# Designing a nanobody against a DUF2922 protein

The target is a DUF2922 domain-containing protein from Eubacteriales.

Target sequence: MEVIKIAIITSKVLKLTFLTTGGKSFIISVPQPRENLTLSEAQTVMETVIARNIFNSPSGELAAIQDIRVIDMTTNDLYDPPVV

Starting nanobody, numbered sequentially along the chain: EVQLVESGGGVVQPGGSLRLSCAASGFTFSTADMYWYRQAAGIERELIASILPGGTTKYVKSVKGRFTISRDNSENTMYLQMNSLRAEDTGLYYCAKTVNRRDGPGPIPGGGSDYWGQGTLVTVSS

Computed backbone of the complex, before any changes:
């Protein structure tokens, strides 16, 4: 039996990591960020999230930008179940 | 070149006050997120306060109500007013500017490391 790569799925996730007032990290993941997103734009979004204080974490308020990164994931879909 | 220089540390008695300064250069200060951290002996650096360009401030529980973070964009300087000081406030105080860390290929430009000053020592002892 031959393993056939039916589809290679590449996806991107923007991972916004905050530091809380309790000293722990809080992560917001944004799927499918646009390709030309800049550091400045991502940072502005995070500053807005902190300033509006719209997320309550178990470890306190969001207080600092800890990390901004885009994660590329490649998925090989080797089996699709039959659609009825 | 980004430079952050802390000053204003010293020896004070419990209940005393100090005002720390952080002189900044090499970047647009008025649009930067700025932070104060401290490090006691044998402990990792901990965030104690943050100030965003729009004036939003955040404090950790242990300093809230006693410490006040502020900034003067015309002087490129951040301050930390520390009142009602306690022995547990003893440590090295750092100002900081965090730069995004880039991990793997992606559309977000930039990178680099976090920027820290050299620290200013605060000692609270009787």
């Amino acid at each position: 039996m031959e393993v056939i790569k039916i589809a290679i799925i590449t996806s991107k996730v923007l991972k916004l990591t905050f530091l809380t007032t309790g000293g722990k990290s809080f992560i917001i993941s944004v799927p499918q960020p646009r390709e030309n997103l800049t550091l400045s734009e991502a940072q502005t979004v995070m500053e807005t999230v902190i300033a509006r204080n719209i997320f309550n974490s178990p470890s306190g308020e969001l207080a600092a930008i800890q990390d901004i990164r885009v994660i590329d994931m490649t998925t090989n879909d080797l089996y699709d179940p039959p659609v009825v | 070149e980004v430079q952050l220089v802390e000053s204003g540390g010293g020896v004070v008695q419990p209940g005393g006050s100090l005002r720390l300064s952080c002189a900044a250069s090499g970047f647009t200060f008025s649009t930067a997120d700025m932070y104060w951290y401290r490090q006691a002996a044998g402990i990792e650096r901990e965030l104690i306060a943050s100030i965003l360009p729009g004036g939003t401030t955040k404090y950790v529980k242990s300093v809230k109500g006693r410490f006040t973070i502020s900034r003067d964009n015309s002087e490129n300087t951040m301050y930390l007013q520390m009142n009602s000081l306690r022995a547990e406030d003893t440590g090295l105080y750092y100002c900081a500017k965090t730069v995004n860390r880039r991990d793997g290929p992606g559309p977000i430009p930039g990178g680099g490391s976090d920027y820290w000053g050299q620290g200013t020592l605060v000692t609270v002892s009787s």

All structures and binding outcomes here are computed predictions, not measurements.

## CDR1, CDR2 and the CDR3 loop

With isoleucine in place of binder Asp33 and arginine in place of Tyr59, the first candidate appears to match the starting design in predicted binding. Binder Ile33 removes a negative charge beside target Glu47 and gains contact with target Ile65, but gives up a hydrogen bond to target Gln43. These effects may cancel. Position 59 remains peripheral, and the starting design stays the parent sequence.

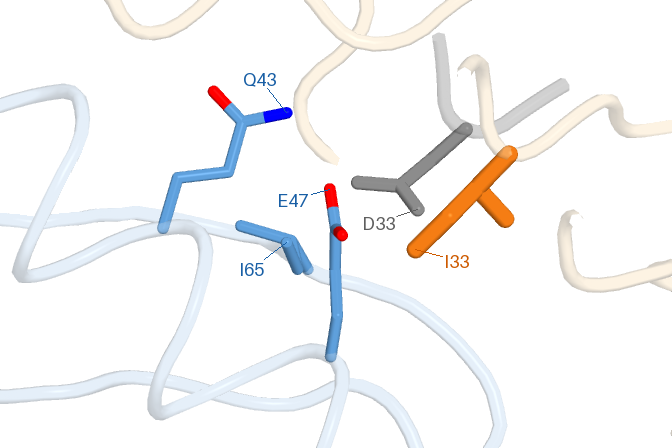
Isoleucine replacing Asp33 near target Gln43, Glu47 and Ile65, with the old side chain gray, the new orange and the target blue. Throughout, dashed lines are the polar contacts of just the one model drawn; the text follows the consensus of the predictions, so the two can differ.

The next candidate has proline in place of binder Tyr35, histidine of Ser50, arginine of Tyr59 and tryptophan of Pro107. Predicted effect on affinity: strongly detrimental. No reliable complex emerges. Binder Tyr35 and Ser50 normally hydrogen-bond to the target backbone at Ile65 and Ala63, and replacing them may remove two anchors.

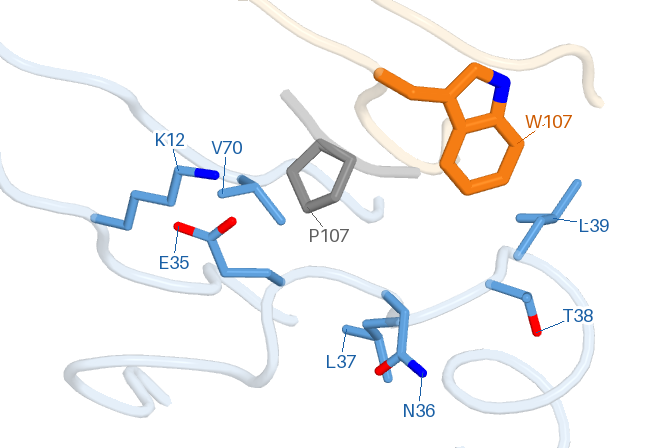
Tryptophan replacing Pro107 near target Glu35 and Leu37.

The binder receives methionine in place of Ser50, tryptophan of Leu52, arginine of Lys58 and lysine of Pro107. The predicted outcome is a steep decline in binding, with no dependable placement. In the parent sequence, Leu52 and Lys58 lie against target Ile50, and the lysine pairs with target Glu61. Arginine keeps that charge, but the larger side chains may crowd CDR2.

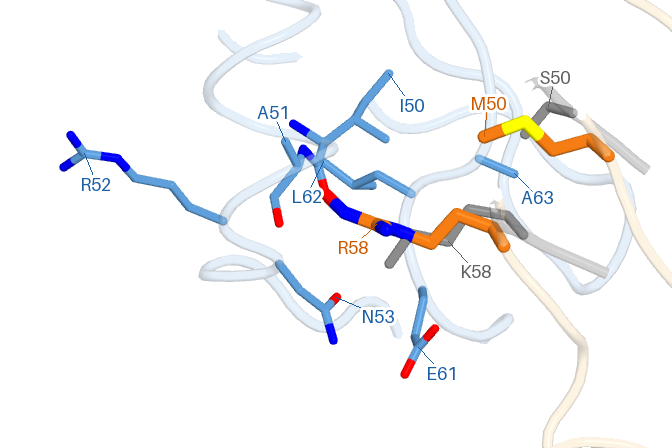
Arginine replacing Lys58 and methionine replacing Ser50 near target Ile50, Glu61 and Ala63.

Applied to the parent sequence, serine in place of Thr56, phenylalanine of Tyr59, glycine of Asn100 and leucine of Arg101 strongly disfavor predicted binding. Glycine lacks the side chain that binder Asn100 rests against target Leu39 and Ile68. That may matter, but the modelled complex is too uncertain to tell.

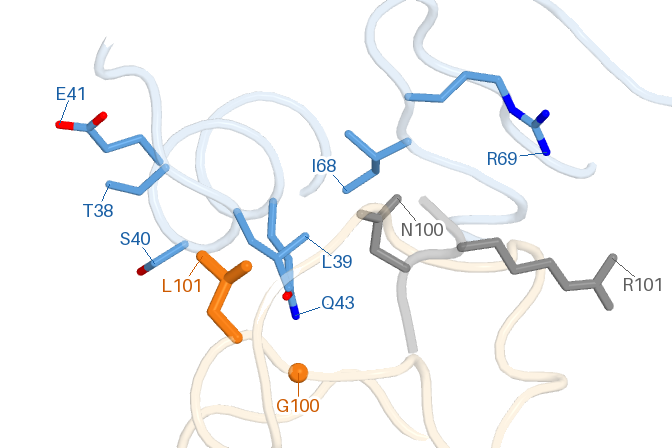
Leucine replacing Arg101 and glycine replacing Asn100, overlaid on the earlier pose near target Leu39 and Ile68.

With valine in place of Thr98 and serine in place of Pro105, the binder is predicted to hold the target more tightly than the parent sequence does. Valine swaps threonine's hydroxyl for a methyl and settles against target Ile65 and Gln66, plausibly a better nonpolar fit. Binder Ser105 only grazes target Thr38, while binder Leu47 and Arg101 gain contact with target Ala64 and Leu39, respectively. Neither edit is tested alone, and both enter the parent sequence.

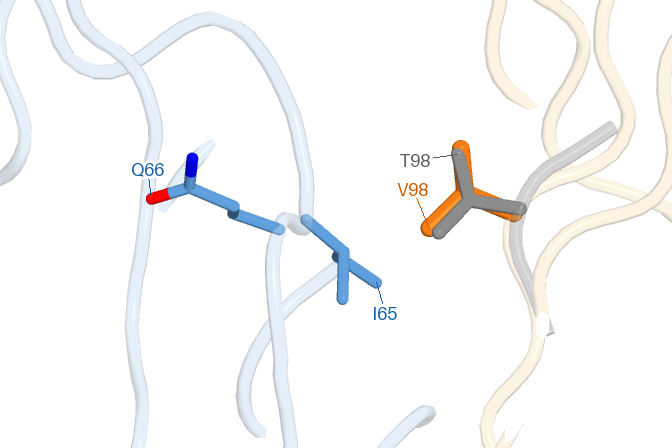
Valine replacing Thr98 beside target Ile65 and Gln66.

The candidate with asparagine in place of Asp33, methionine of both Tyr35 and Thr56, and tryptophan of Arg102 is dropped: it is predicted to bind far worse. Losing the hydrogen bond from binder Tyr35 to target Ile65 could contribute, though without a trustworthy structure no single edit can be blamed.

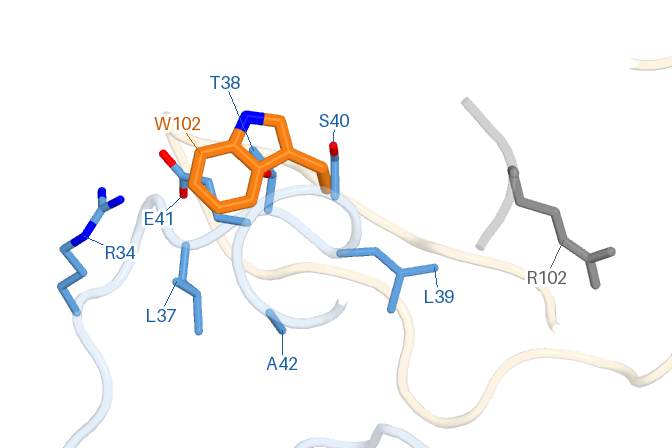
Tryptophan replacing Arg102, overlaid on the earlier pose near target Leu39.

## The patches around target Leu39 and Glu47

With tyrosine in place of Ser50, serine of Tyr59, glycine of Asn100 and valine of Ile108, the binder is predicted to underperform the parent sequence badly. Its placement is unresolved. Binder Ile108 normally spans target Leu37 to Leu39 and Ile68 to Val70, so trimming it along with Asn100 may leave this largely hydrophobic patch poorly covered.

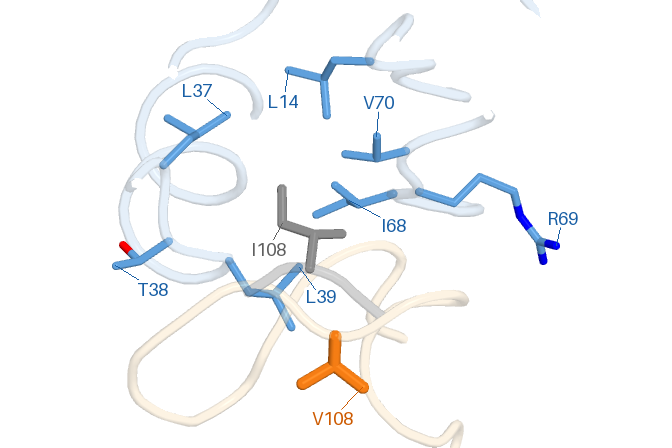
Valine replacing Ile108, overlaid on the earlier pose near target Leu39, Ile68 and Val70.

Next come isoleucine in place of binder Tyr59, glutamine of Gly104, leucine of Ile108 and arginine of Pro109. Effect on affinity: essentially none expected. The leucine packs against only target Leu39 and Ile68, and the other new side chains skim the surface. A new backbone hydrogen bond between binder Lys61 and target Thr21 may offset the lost packing. The edits are not kept.

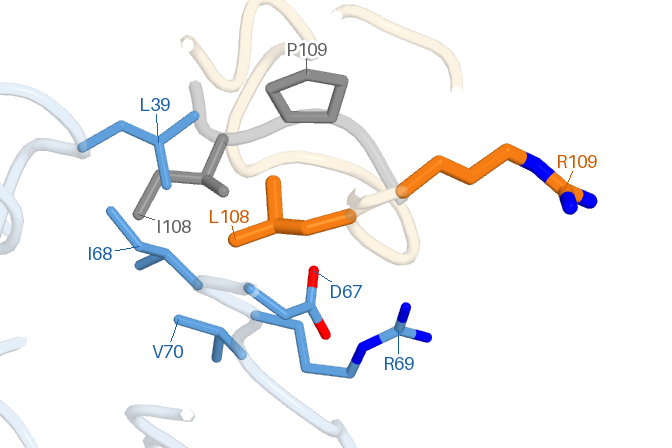
Leucine replacing Ile108 and arginine replacing Pro109 near target Leu39 and Arg69, with the old binder overlaid on the new pose.

The binder receives asparagine in place of Asp33, arginine of Pro107, leucine of Pro109 and threonine of Asp114. The predicted outcome is a large improvement in binding. Binder Asn33 hydrogen-bonds to target Glu47, which the aspartate probably repels; the earlier isoleucine candidate hints that removing the charge is not enough. Binder Arg107 brushes target Glu35 to Thr38, while Leu109 and Thr114 make no lasting contact.

CDR3 also adjusts: binder Arg102 takes over from Arg101 against target Leu39, and binder Gly112 gains a backbone hydrogen bond to target Asp67, although some packing on target Ala64 and Ile65 is lost. The credit cannot be divided, and all four edits join the parent sequence.

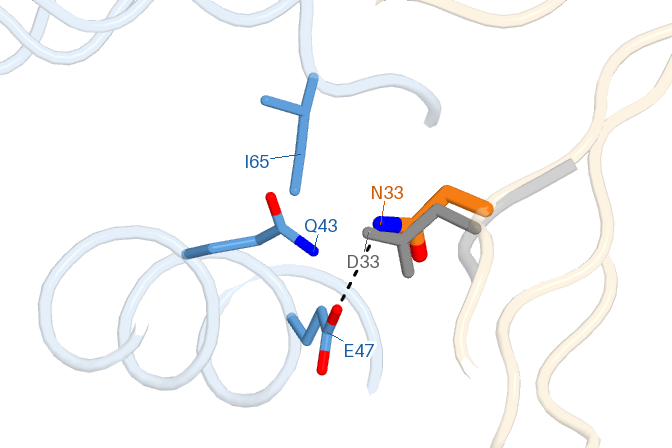
Asparagine replacing Asp33 near target Gln43 and Glu47.

## The target strand around Ala64 and its neighboring helix

Applied to the parent sequence, phenylalanine in place of Tyr35, proline of Tyr59, isoleucine of Val98 and threonine of Arg107 strongly disfavor predicted binding. The binder sits differently, with its Phe35 and Ile98 against target Leu19. Phenylalanine still covers target Ala64 but lacks the hydroxyl that bonds to the target's Ile65 backbone, a link that may help set the orientation.

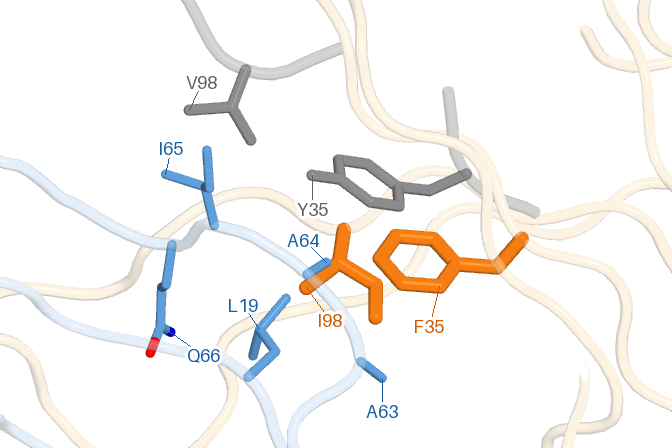
Phenylalanine replacing Tyr35 and isoleucine replacing Val98 near target Leu19, Ala64 and Ile65.

With isoleucine in place of Thr31, serine of Asn33, tyrosine of Arg101 and glycine of Ser105, the binder is expected to hold the target much more loosely. Binder Ser33 keeps the hydrogen bond to target Glu47 but not the packing. Binder Arg102 and Gly106 release target Leu39, and binder Lys58 loses a hydrogen bond to the target's Ile50 backbone, so the damage seems widely spread.

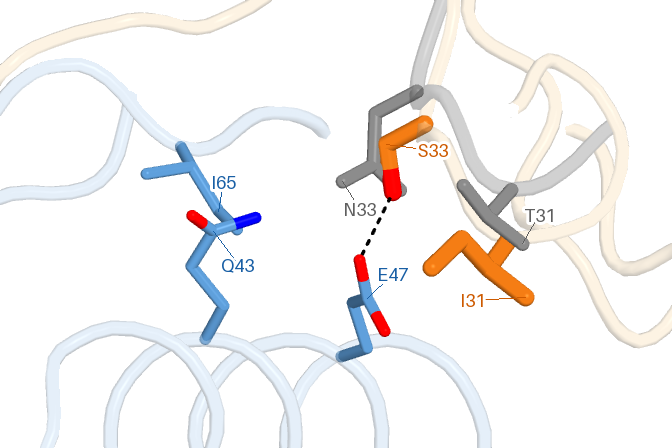
Serine replacing Asn33 and isoleucine replacing Thr31 near target Gln43 and Glu47.

The candidate with tryptophan in place of Lys58 and asparagine in place of Val98 is dropped: predicted binding is far worse, with no convincing arrangement. Tryptophan cannot reproduce lysine's salt bridge to target Glu61, and asparagine puts a polar group near target Ile65. Either could be costly.

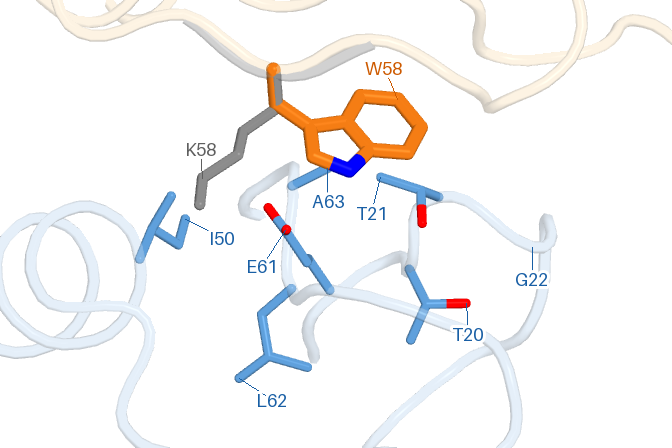
Tryptophan replacing Lys58, overlaid on the earlier pose near target Ile50 and Glu61.

With asparagine in place of Ser50 and glutamine in place of Arg102, the binder is predicted to fall far short of the parent sequence. The asparagine still bonds to the target's Ala63 backbone, adding some packing, and the glutamine still meets target Leu39. Binder Tyr37 leaves target Leu19, but the contacts hardly explain so large a decline.

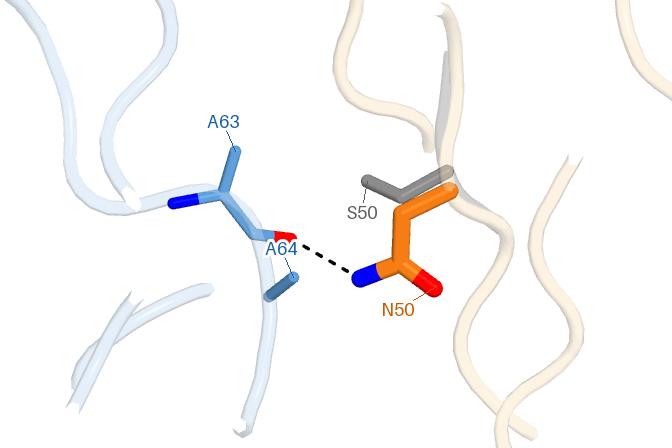
Asparagine replacing Ser50 beside target Ala63 and Ala64.

## Along the target from Ala63 to Val70

Another candidate has valine in place of binder Ile108 and glutamate in place of Gly111. Predicted effect on affinity: strongly detrimental. The glutamate gains a salt bridge to target Arg69 and a backbone hydrogen bond to target Asp67. However, valine covers only target Leu39 and Ile68, and binder Asn100 loses its hold on that Ile68. The new polar contacts apparently do not repay these losses.

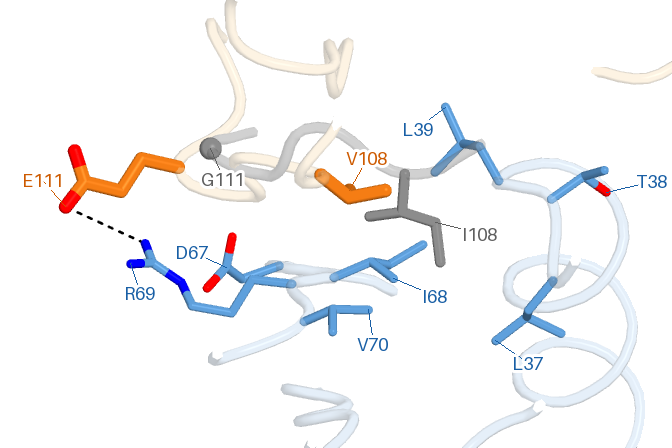
Valine replacing Ile108 and glutamate replacing Gly111 near target Leu39, Asp67 and Arg69.

The binder receives leucine in place of Tyr35 and phenylalanine in place of Arg101. The predicted outcome is a sharp decline in binding. Leucine scarcely reaches target Ala64 and has no hydroxyl for target Ile65. Binder Asn33 bonds to that backbone instead, losing its packing on target Glu47, and binder Tyr37 and Asn100 also lose contacts. Position 101 stays marginal, making the missing tyrosine the likelier cause.

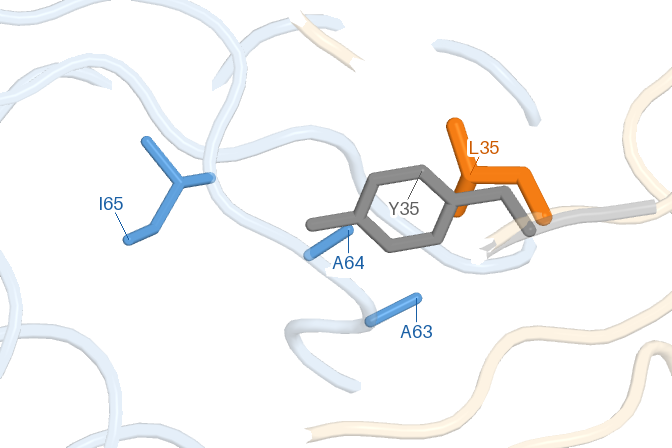
Leucine replacing Tyr35 beside target Ala64 and Ile65.

Applied to the parent sequence, glycine in place of both Tyr35 and Lys58, threonine of Ser50 and aspartate of Thr56 strongly disfavor predicted binding. No well-defined complex forms, perhaps because the glycines remove both the ring on target Ala64 and the charge paired with target Glu61.

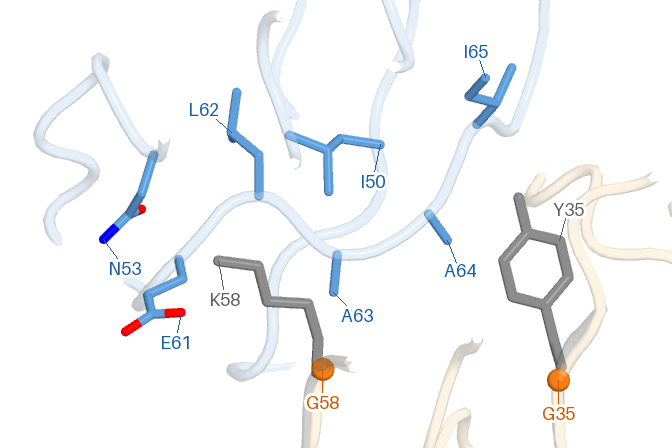
Glycines replacing Lys58 and Tyr35, overlaid on the earlier pose near target Glu61 and Ala64.

With glutamate in place of Arg107 and leucine in place of Ile108, the binder is expected to hold the target far more loosely. The glutamate makes no stable contact, leucine merely grazes target Ile68, and binder Gly106 loses its backbone hydrogen bond with target Leu39. Since an earlier candidate tolerates this leucine, repulsion between the glutamate and target Glu35 may contribute.

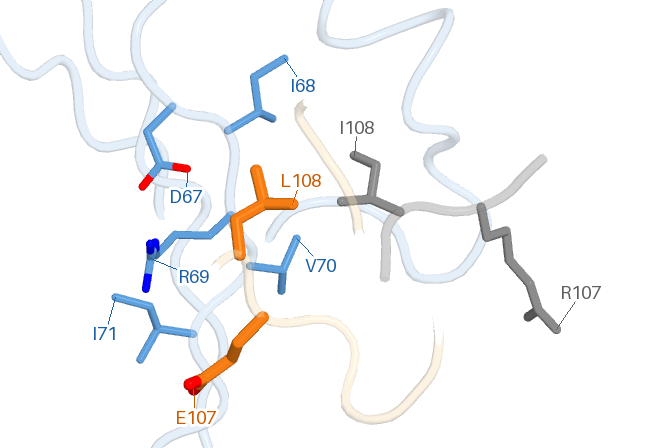
Leucine replacing Ile108 and glutamate replacing Arg107, shown with target Ile68 and Val70 and the old binder overlaid on the new pose.

## The whole interface

The best design, predicted to bind far better than the start and modelled with confidence, carries Asn33, Val98, Ser105, Arg107, Leu109 and Thr114.

Final sequence: EVQLVESGGGVVQPGGSLRLSCAASGFTFSTANMYWYRQAAGIERELIASILPGGTTKYVKSVKGRFTISRDNSENTMYLQMNSLRAEDTGLYYCAKVVNRRDGSGRILGGGSTYWGQGTLVTVSS

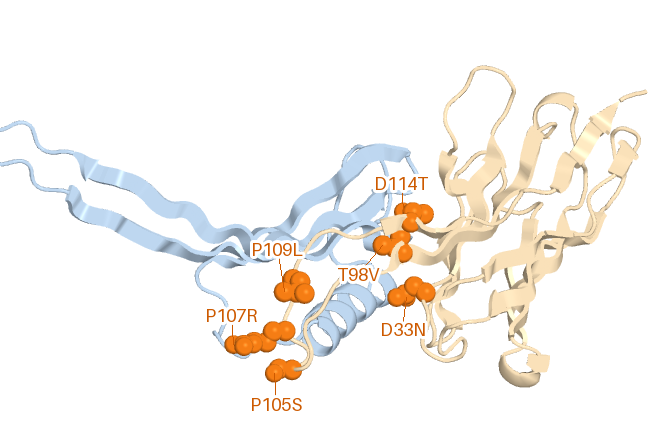
The final complex, with the target pale blue, the binder pale orange and side chains that differ from the start as orange spheres.

The predictions favor a binder that hydrogen-bonds to the target strand's backbone, through tyrosine at binder position 35 and a small serine at 50. They favor a neutral amide at 33 facing target Glu47, and lysine at 58 lying across target Ile50 and pairing with target Glu61. In CDR3, Ile108 gives the broadest cover of the patch around target Leu39 and Ile68, supported by binder Asn100, Arg102 and the Gly106 backbone. Binder Tyr37 and Leu47 supply hydrophobic contact with target Leu19.

The predictions argue against removing the hydroxyl or ring at binder position 35, enlarging 50, replacing lysine at 58, shrinking 100 or 108, and placing acidic side chains at 33 or 107. Because every candidate combines edits, each of these preferences remains an inference.